User: How can a nanobody grip a site where greasy side chains and exposed backbone lie beside a helix rich in glutamate and glutamine? The target is a Planctomycetia protein of the polyketide cyclase / dehydrase and lipid transport family.

Target: MTGPAKVLGVLLGGTVAGVVQAAPPASTSDDPGAPTPAMPAAMPAALPNTAGAVRVNLADVVHADYRDAVMKVVQKPTVSTRASAPDVICTVSMYEWLFDHPDRVAAAWHRMKVPAVPISDAGNGLFAWTDEHGSEVVWRTVGTFQDGRVWYATGKVKPGAAAPAVPVKAVAILTHPRKATKDGVASFSTSVQVFLVSDSKAATLALRLIGPAAPRVAEQGAEQFLEFFNGIADYVQKNPTKADALLAPAKK

Starting nanobody: QVQLVESGGGMVQPGGSLRLSCAASGFIFRFYFMSWVRRAPGKGPEWVSTINSWGERTSYADSVKGRFTISRDNAKNTLYLQMNSLKPEDTALYYCTAASAIGAYYGLSFIEYWGQGTQVTVSS

The two are predicted to dock like this:
């Protein structure tokens, strides 16, 4: 695995709840299902004919204390991407609860012996991610709207223990329109847009070295971010008697 | 204990076809991105193809695009590679590999598990 792809994967993983993505080293080819430059713009883009869909002005839904910071990231990102997940069936209450408890989601993955970045509850709605290299990222929900929310993250990521820390800021905009709601169970079509800023020379160099693969690496990271929540949602819907034990608080 | 066991390799003439299989056990297959990686004699590893955990998105190296097809059966915990129009330059040891679908950053490696490999030889 090349160092530049690893740096980008760490940056994306650190800002989207520990999703780490590096394209395999020889991926200069087009993805048959997701051409690199066009794919983020082609994912559930806001087509004009989405009648009845609530159009959300980001400034209107983001808490005033975070509004300037969020808008700066969204307006001039170093990397931006978009991903969609396959539809997932879940109760509305469980699905929204999972987005509010990423620490419990990470613990659930660990209980199923799937490696995931540990996430801690830092109090007051703030969550923290750290790794063995000294990366530290914190985030919180800074806005909500119908079937969606905005996360804001800040911190630093280290691609390896000896590497210099790369400061990062990120905004993730999650949407999960629902359909076929019956008895509190719905099918969710979940998408995320991620905007990441880093002023680090190392991050800039890594993006230049990855070149045309950078959009695909970012898209894979966003897909893994969605799977972080959707895999647990799907599992607990299919195994309701195991949900309490699986989603219990993380051990200290 | 994690196992990735490849099969289906062998000797074939140029223009021929082979289908590789990889049987997976010891982890929750459905939650892993699966890839094929090959190592030609005297060369380092070369990425061939990747399929996401749901089987909906696939990607291929330019050298195999249009000739190889990756697929998976999550009910059988099995990964496949259909290789058509084989060329002498496809001669390599082919590895089945797995990486967590939720980002296995902890390992500092994209690929978390490797199989033993199955030999593919394309010659007259």
């Amino acid at each position: 695995m090349t160092g530049p792809a690893k740096v980008l994967g760490v940056l994306l993983g650190g800002t989207v709840a520990g999703v780490v993505q590096a394209a395999p080293p020889a991926s200069t080819s087009d993805d048959p299902g997701a051409p690199t430059p066009a794919m983020p713009a082609a994912m559930p883009a806001a087509l004009p004919n989405t009648a009845g869909a609530v159009r959300v002005n980001l400034a209107d839904v983001v808490h005033a204390d975070y509004r300037d910071a969020v808008m700066k990231v969204v307006q001039k990102p170093t990397v931006s991407t978009r991903a969609s997940a396959p539809d997932v069936i879940c109760t509305v209450s469980m699905y929204e609860w999972l987005f509010d408890h990423p620490d419990r989601v990470a613990a659930a993955w660990h209980r199923m012996k799937v490696p995931a970045v540990p996430i801690s509850d830092a109090g007051n709605g703030l969550f923290a991610w750290t790794d063995e290299h000294g990366s530290e990222v914190v985030w919180r929900t800074v806005g909500t709207f119908q079937d969606g929310r905005v996360w804001y993250a800040t911190g630093k990521v280290k691609p390896g223990a000896a590497a210099p820390a790369v400061p990062v800021k990120a905004v993730a905009i999650l949407t999960h329109p629902r359909k076929a709601t019956k008895d509190g169970v719905a099918s969710f079509s979940t998408s995320v847009q991620v905007f990441l800023v880093s002023d680090s020379k190392a991050a800039t160099l890594a993006l230049r070295l990855i070149g045309p693969a950078a959009p695909r690496v970012a898209e894979q990271g966003a897909e893994q971010f969605l799977e972080f929540f959707n895999g647990i949602a799907d599992y607990v819907q299919k195994n309701p008697t195991k949900a309490d034990a699986l989603l219990a608080p993380a051990k200290k | 204990q994690v196992q990735l066991v490849e099969s289906g390799g062998g000797m074939v003439q140029p223009g021929g076809s082979l289908r590789l299989s990889c049987a997976a056990s010891g982890f929750i297959f459905r939650f892993y991105f699966m890839s094929w990686v090959r190592r030609a004699p005297g060369k380092g590893p070369e990425w061939v193809s990747t399929i996401n955990s749901w089987g909906e998105r696939t990607s291929y190296a330019d050298s195999v695009k249009g000739r190889f097809t990756i697929s998976r059966d999550n009910a059988k915990n099995t990964l496949y590679l259909q290789m058509n129009s084989l060329k002498p330059e496809d001669t390599a040891l082919y590895y089945c590999t797995a990486a967590s679908a939720i980002g296995a950053y902890y390992g500092l490696s994209f690929i978390e598990y490797w199989g033993q490999g199955t030999q593919v030889t394309v010659s007259s």

Expert: It has to cover nonpolar surface while satisfying the polar groups it takes out of water. All structures and outcomes here are computed, and none of these binders has been made or assayed. Numbering runs sequentially along each chain, without an antibody scheme.

User: What does tyrosine in place of Phe33 do?

Expert: This CDR1 residue has no reliable contacts to begin with, because the starting nanobody cannot be placed confidently. Predicted affinity is much higher, and the mutant becomes the running best. Tyr33 rests against target Gln220 and hydrogen-bonds to Glu223, so its hydroxyl probably suits this polar helix.

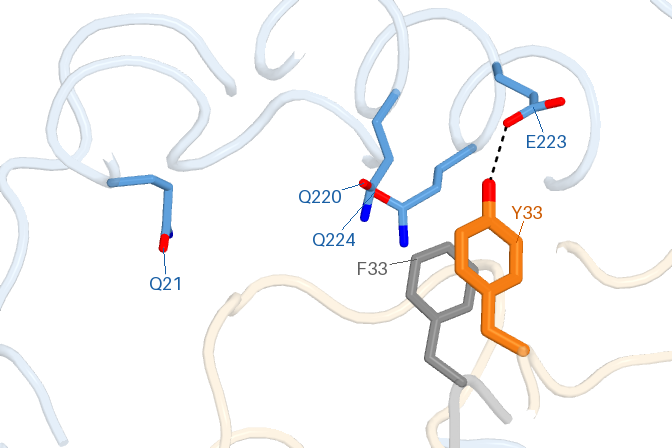
Tyrosine in place of Phe33 near target Gln220 and Glu223, with the old side chain gray, the new orange and target residues blue. The close-ups each come from a single predicted structure, whose polar contacts are dashed; the description keeps to bonds found in a majority of the models.

User: And aspartate in place of Ser100?

Expert: In CDR3, Ser100 lies against target Pro115 and hydrogen-bonds to its backbone. The mutant has much lower predicted affinity and no dependable pose. Aspartate adds charge and cannot donate that bond, a likely mismatch.

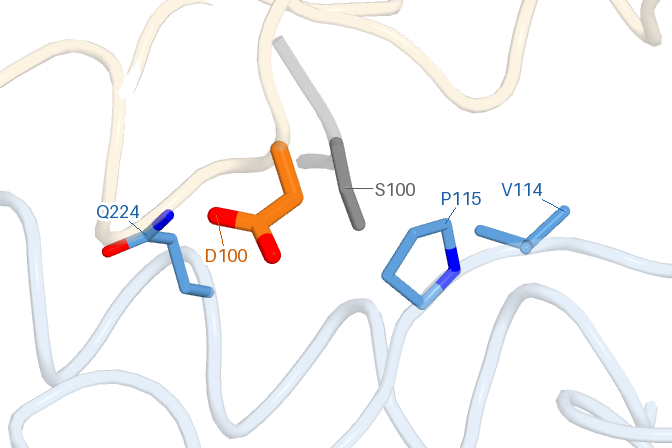
Aspartate in place of Ser100, overlaid on the earlier pose by target Val114 and Pro115.

User: What about glutamate in place of Tyr106 and tyrosine in place of Leu108?

Expert: Both sit in CDR3. Tyr106 touches target Gln220 and hydrogen-bonds to Gln224, while Leu108 has no consistent partner. Predicted affinity is lower. The binder shifts, Tyr108 remains unengaged, and Glu106 lies near target Glu132, where repulsion may contribute.

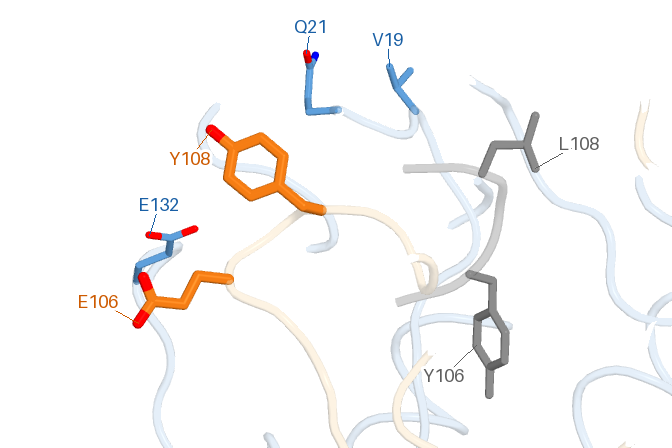
Glutamate in place of Tyr106 and tyrosine in place of Leu108 near target Gln21 and Glu132, with the old binder overlaid on the new pose.

User: Histidine in place of Arg30, with isoleucine in place of Glu112?

Expert: Arg30 in CDR1 forms a salt bridge with target Glu227, and Glu112 in CDR3 meets target Pro115. Predicted affinity is far lower, and placement becomes uncertain. The lost charge pair may matter, though either edit could be responsible.

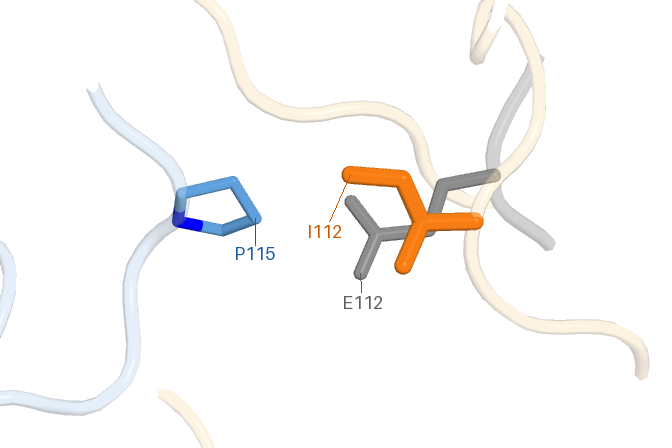
Isoleucine in place of Glu112 beside target Pro115.

User: How does proline in place of Ala104 fare?

Expert: This CDR3 alanine makes no lasting contact. With higher predicted affinity, the mutant becomes the running best. Pro104 only grazes target Gln21 and Gln224, and the shifted binder loses hydrogen bonds to Gln224. The contacts do not explain the gain; proline may stiffen the loop.

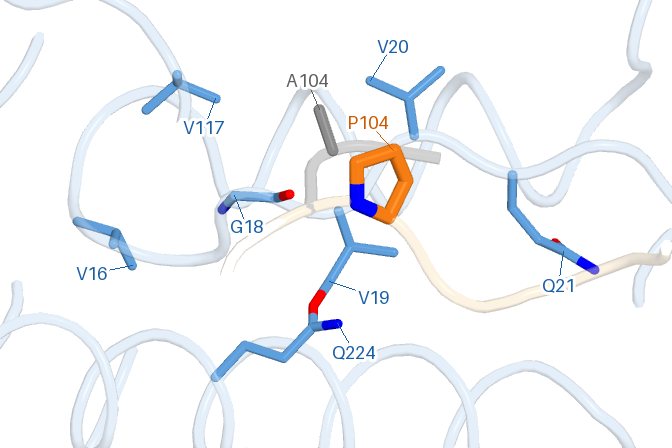
Proline in place of Ala104 near target Gln21, Val117 and Gln224.

User: Valine in place of Ser100?

Expert: Serine's hydroxyl bonds to the backbone of target Pro115. Predicted affinity is much lower with valine, and no clear pose emerges. Valine is fairly small, so the missing hydroxyl or added branching may be to blame.

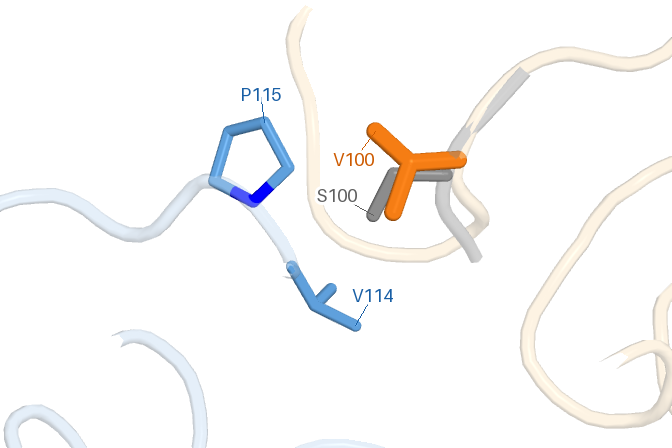
Valine in place of Ser100 by target Val114 and Pro115.

User: And tyrosine in place of Ser100?

Expert: The same contact with target Pro115 is at stake. Again predicted affinity is far lower, with no reliable placement. Tyrosine has a hydroxyl, but its bulky ring probably holds it too far out.

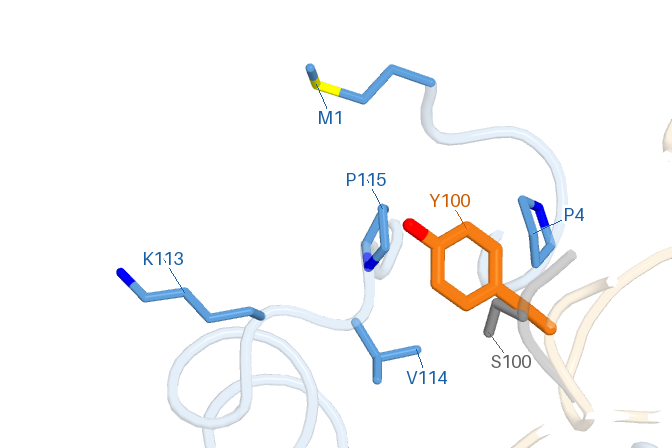
Tyrosine in place of Ser100 near target Lys113, Val114 and Pro115.

User: What happens with glutamine in place of Arg57?

Expert: Arg57 in CDR2 lies along target Glu223 and forms a salt bridge with it. The edit leaves predicted affinity much lower and the pose unresolved. This acidic stretch apparently favors a positive charge that the shorter, neutral glutamine cannot supply.

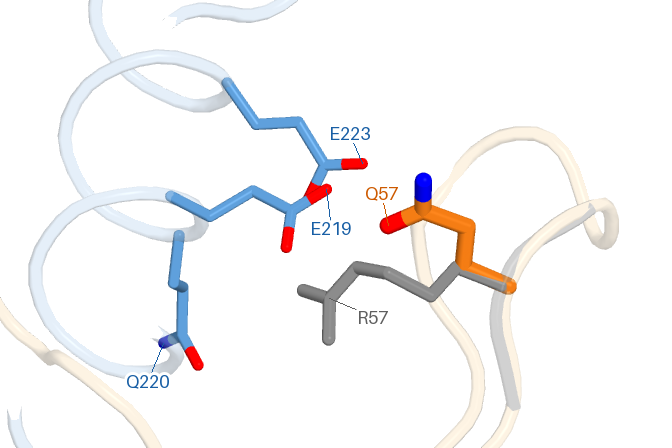
Glutamine in place of Arg57, overlaid on the earlier pose by target Glu219 and Glu223.

User: Arginine in place of Trp54, plus leucine in place of Ile102?

Expert: Trp54 in CDR2 covers target Ala85, Pro86, Glu223 and Glu227, hydrogen-bonding to the last. Ile102 in CDR3 nestles among target Trp109, Val114, Ala116, Glu227 and Phe228. Predicted affinity is far lower, with no trustworthy pose. Either edit could disrupt this packing.

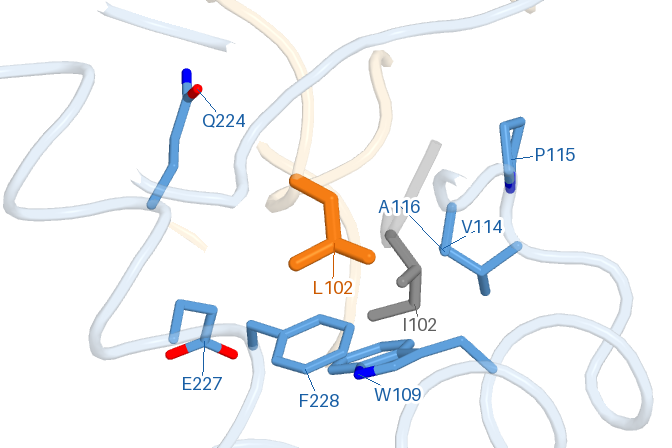
Leucine in place of Ile102 among target Trp109, Val114 and Phe228.

User: What if arginine in place of Trp54 accompanies leucine in place of Tyr106?

Expert: Trp54 spans target Pro86 and Glu227, and Tyr106 now touches target Val217. Predicted affinity is about the same, so the running best stays. In a different pose, Arg54 meets target Pro86 and forms a salt bridge with Glu227, while Leu106 contacts target Val117, Gly221, Gln224 and Phe225. These contacts may offset the lost rings.

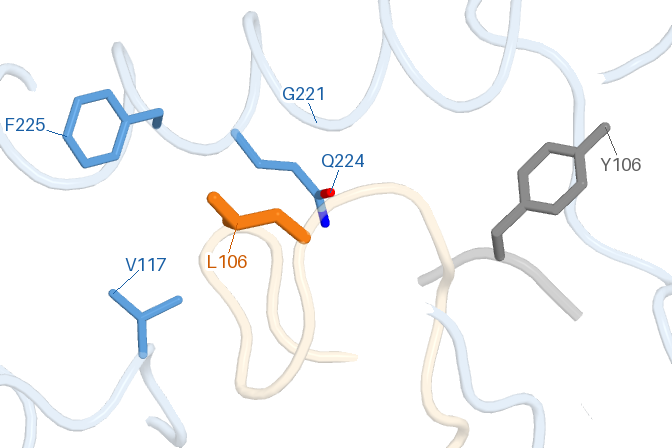
Leucine in place of Tyr106 near target Val117 and Phe225, with the old binder overlaid on the new pose.

User: And arginine in place of Trp54 with glycine in place of Phe110?

Expert: Trp54 has those same contacts, whereas Phe110 in CDR3 has no regular partner. This pairing gives much lower predicted affinity and no settled pose. Glycine may loosen the loop just as the tryptophan's packing is lost.

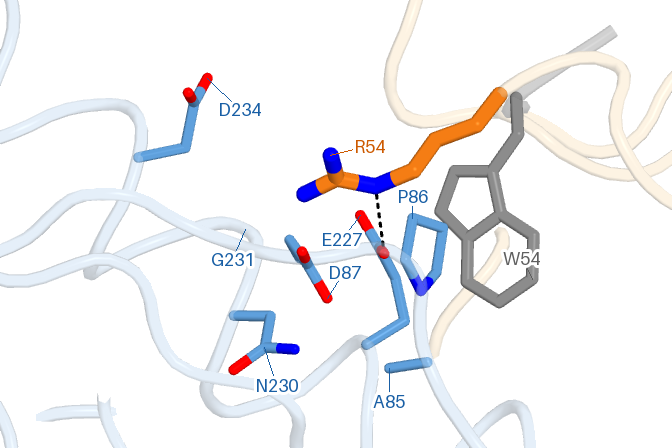
Arginine in place of Trp54 near target Pro86 and Glu227.

User: Asparagine in place of Ser53 and serine in place of Glu56?

Expert: These CDR2 residues only brush target Glu227 and Pro86, respectively. Predicted affinity is higher, and both edits join the running best. Asn53 hydrogen-bonds to target Glu227, Ser56 makes no stable contact, and a shift restores the bond from binder Ala101's backbone to target Gln224. Asparagine's reach and the removal of negative charge could each help.

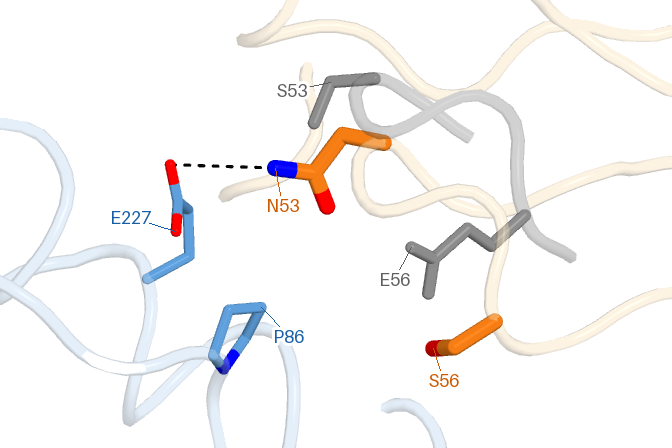
Asparagine in place of Ser53 and serine in place of Glu56 by target Pro86 and Glu227.

User: How about methionine in place of Ile102 and serine in place of Gly107?

Expert: Ile102 occupies the patch around target Trp109, while Gly107, also in CDR3, is unengaged. Predicted affinity comes out lower. Met102 misses target Val114, Ser107 finds no partner, and the shifted binder loses Tyr33's bond to target Glu223. Flexible methionine may fit less snugly, though its effect is not isolated.

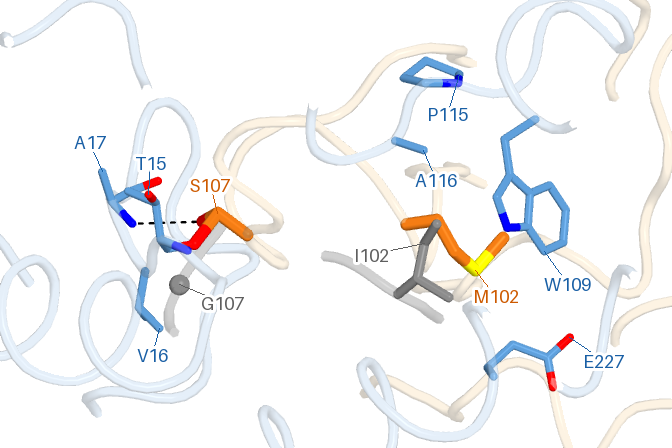
Methionine in place of Ile102 and serine in place of Gly107, with target Val16, Trp109 and Ala116.

User: Lysine in place of Phe31 and aspartate in place of Tyr32?

Expert: In CDR1, Phe31 presses against target Trp109, Met112 and Gly231, and Tyr32 skims target Lys113, Val114 and Pro115. Predicted affinity is far lower, and the mutant cannot be placed reliably. Charged groups probably suit this largely nonpolar surface poorly.

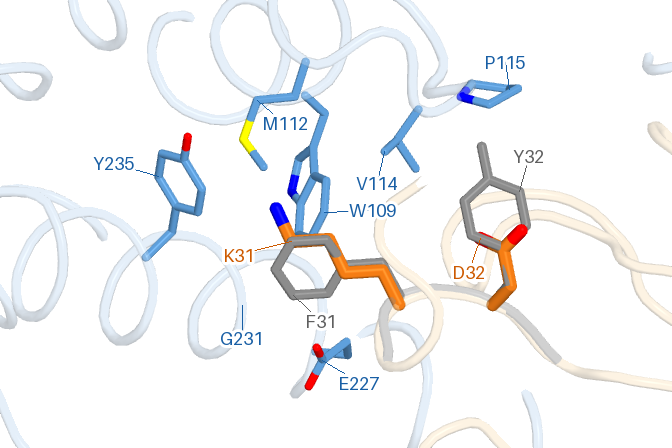
Lysine in place of Phe31 and aspartate in place of Tyr32, overlaid on the earlier pose by target Trp109, Met112 and Pro115.

User: Methionine in place of Ala101, with leucine in place of Ile102?

Expert: Ala101's backbone bonds to target Gln224, and Ile102 fills the nonpolar patch. The result is much lower predicted affinity. Met101 reaches target Trp109 and Glu227, Leu102 keeps only target Trp109 and Phe228, and binder Tyr33 and Trp54 lose contacts with the helix. The reshaped loop may push its neighbors out of position.

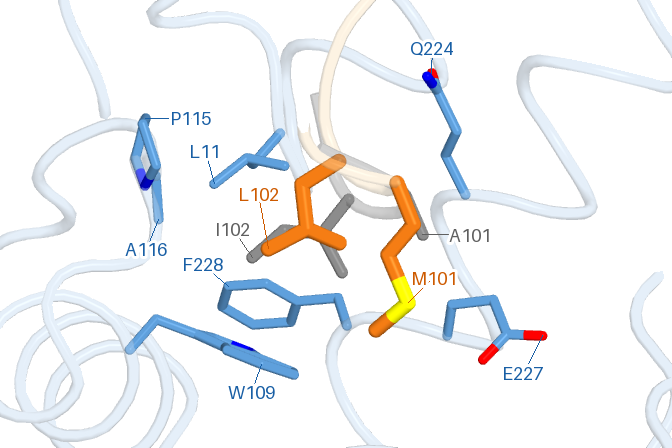
Methionine in place of Ala101 and leucine in place of Ile102 near target Trp109, Glu227 and Phe228.

User: Tryptophan in place of Tyr32 and serine in place of Phe110?

Expert: Tyr32 lightly touches the target loop from Lys113 to Pro115, and Phe110 now contacts target Thr2. Predicted affinity is higher, making this mutant the running best. Trp32 lies against target Val114 and Pro115, Ser110 is unengaged, and binder Ile28 gains target Tyr235. The larger ring plausibly helps, although either edit may contribute. Tyr33's bond to target Glu223 and Glu112's contact with target Pro115 disappear, so neither seems essential.

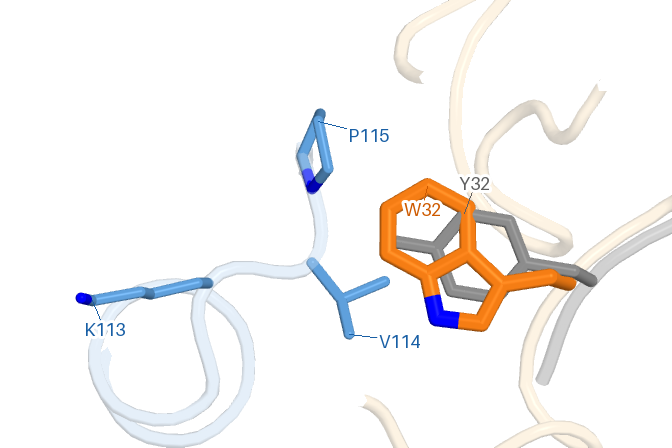
Tryptophan in place of Tyr32 beside target Lys113, Val114 and Pro115.

User: Valine in place of Ile102?

Expert: Ile102 touches target Trp109, Val114, Ala116, Glu227 and Phe228. Predicted affinity is essentially unchanged, and the running best keeps isoleucine. In a shifted pose, valine retains all those partners except Val114, suggesting that its similar branching serves about as well.

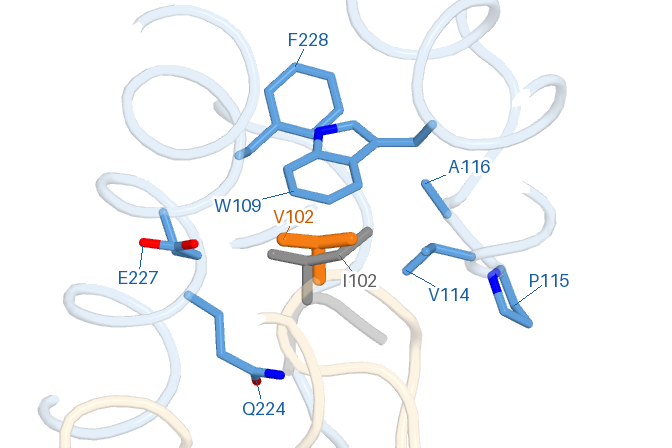
Valine in place of Ile102 among target Trp109, Ala116 and Phe228.

User: Which design is best overall?

Expert: It carries Trp32, Tyr33, Asn53, Ser56, Pro104 and Ser110, with a confidently modelled interface and far higher predicted affinity than the start.

Its sequence: QVQLVESGGGMVQPGGSLRLSCAASGFIFRFWYMSWVRRAPGKGPEWVSTINNWGSRTSYADSVKGRFTISRDNAKNTLYLQMNSLKPEDTALYYCTAASAIGPYYGLSSIEYWGQGTQVTVSS

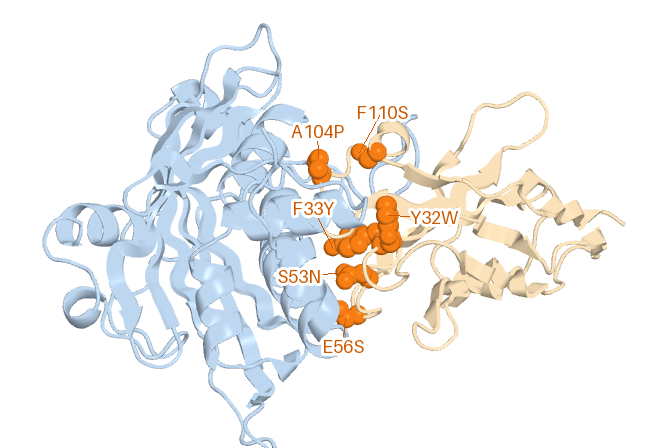
The whole final complex, with the target pale blue, the binder pale orange and side chains that differ from the start as orange spheres.

User: What does this target want from a binder?

Expert: The predictions favor nonpolar cover around target Trp109, Val114 and Pro115: aromatic rings at binder positions 31 and 32, and isoleucine or valine at 102. Nearby, they favor a small hydrogen-bond donor, Ser100, for the target's backbone, and proline at 104.

Along the target's acidic helix, they favor complementary polar groups. Binder Arg57 pairs with target Glu219 and Glu223, and Arg30 with target Asp234. Binder Asn53 and Trp54 hydrogen-bond to target Glu227, while Tyr33 covers target Gln220 and Gln224, and the CDR3 backbone bonds to the latter.

They disfavor enlarging Ser100 or neutralizing Arg57. On the less certain evidence of paired edits, they also disfavor charges at 31 and 32, glutamate at 106, and leucine or methionine at 102. Arginine at 54 holds its own only alongside Leu106, in a different pose.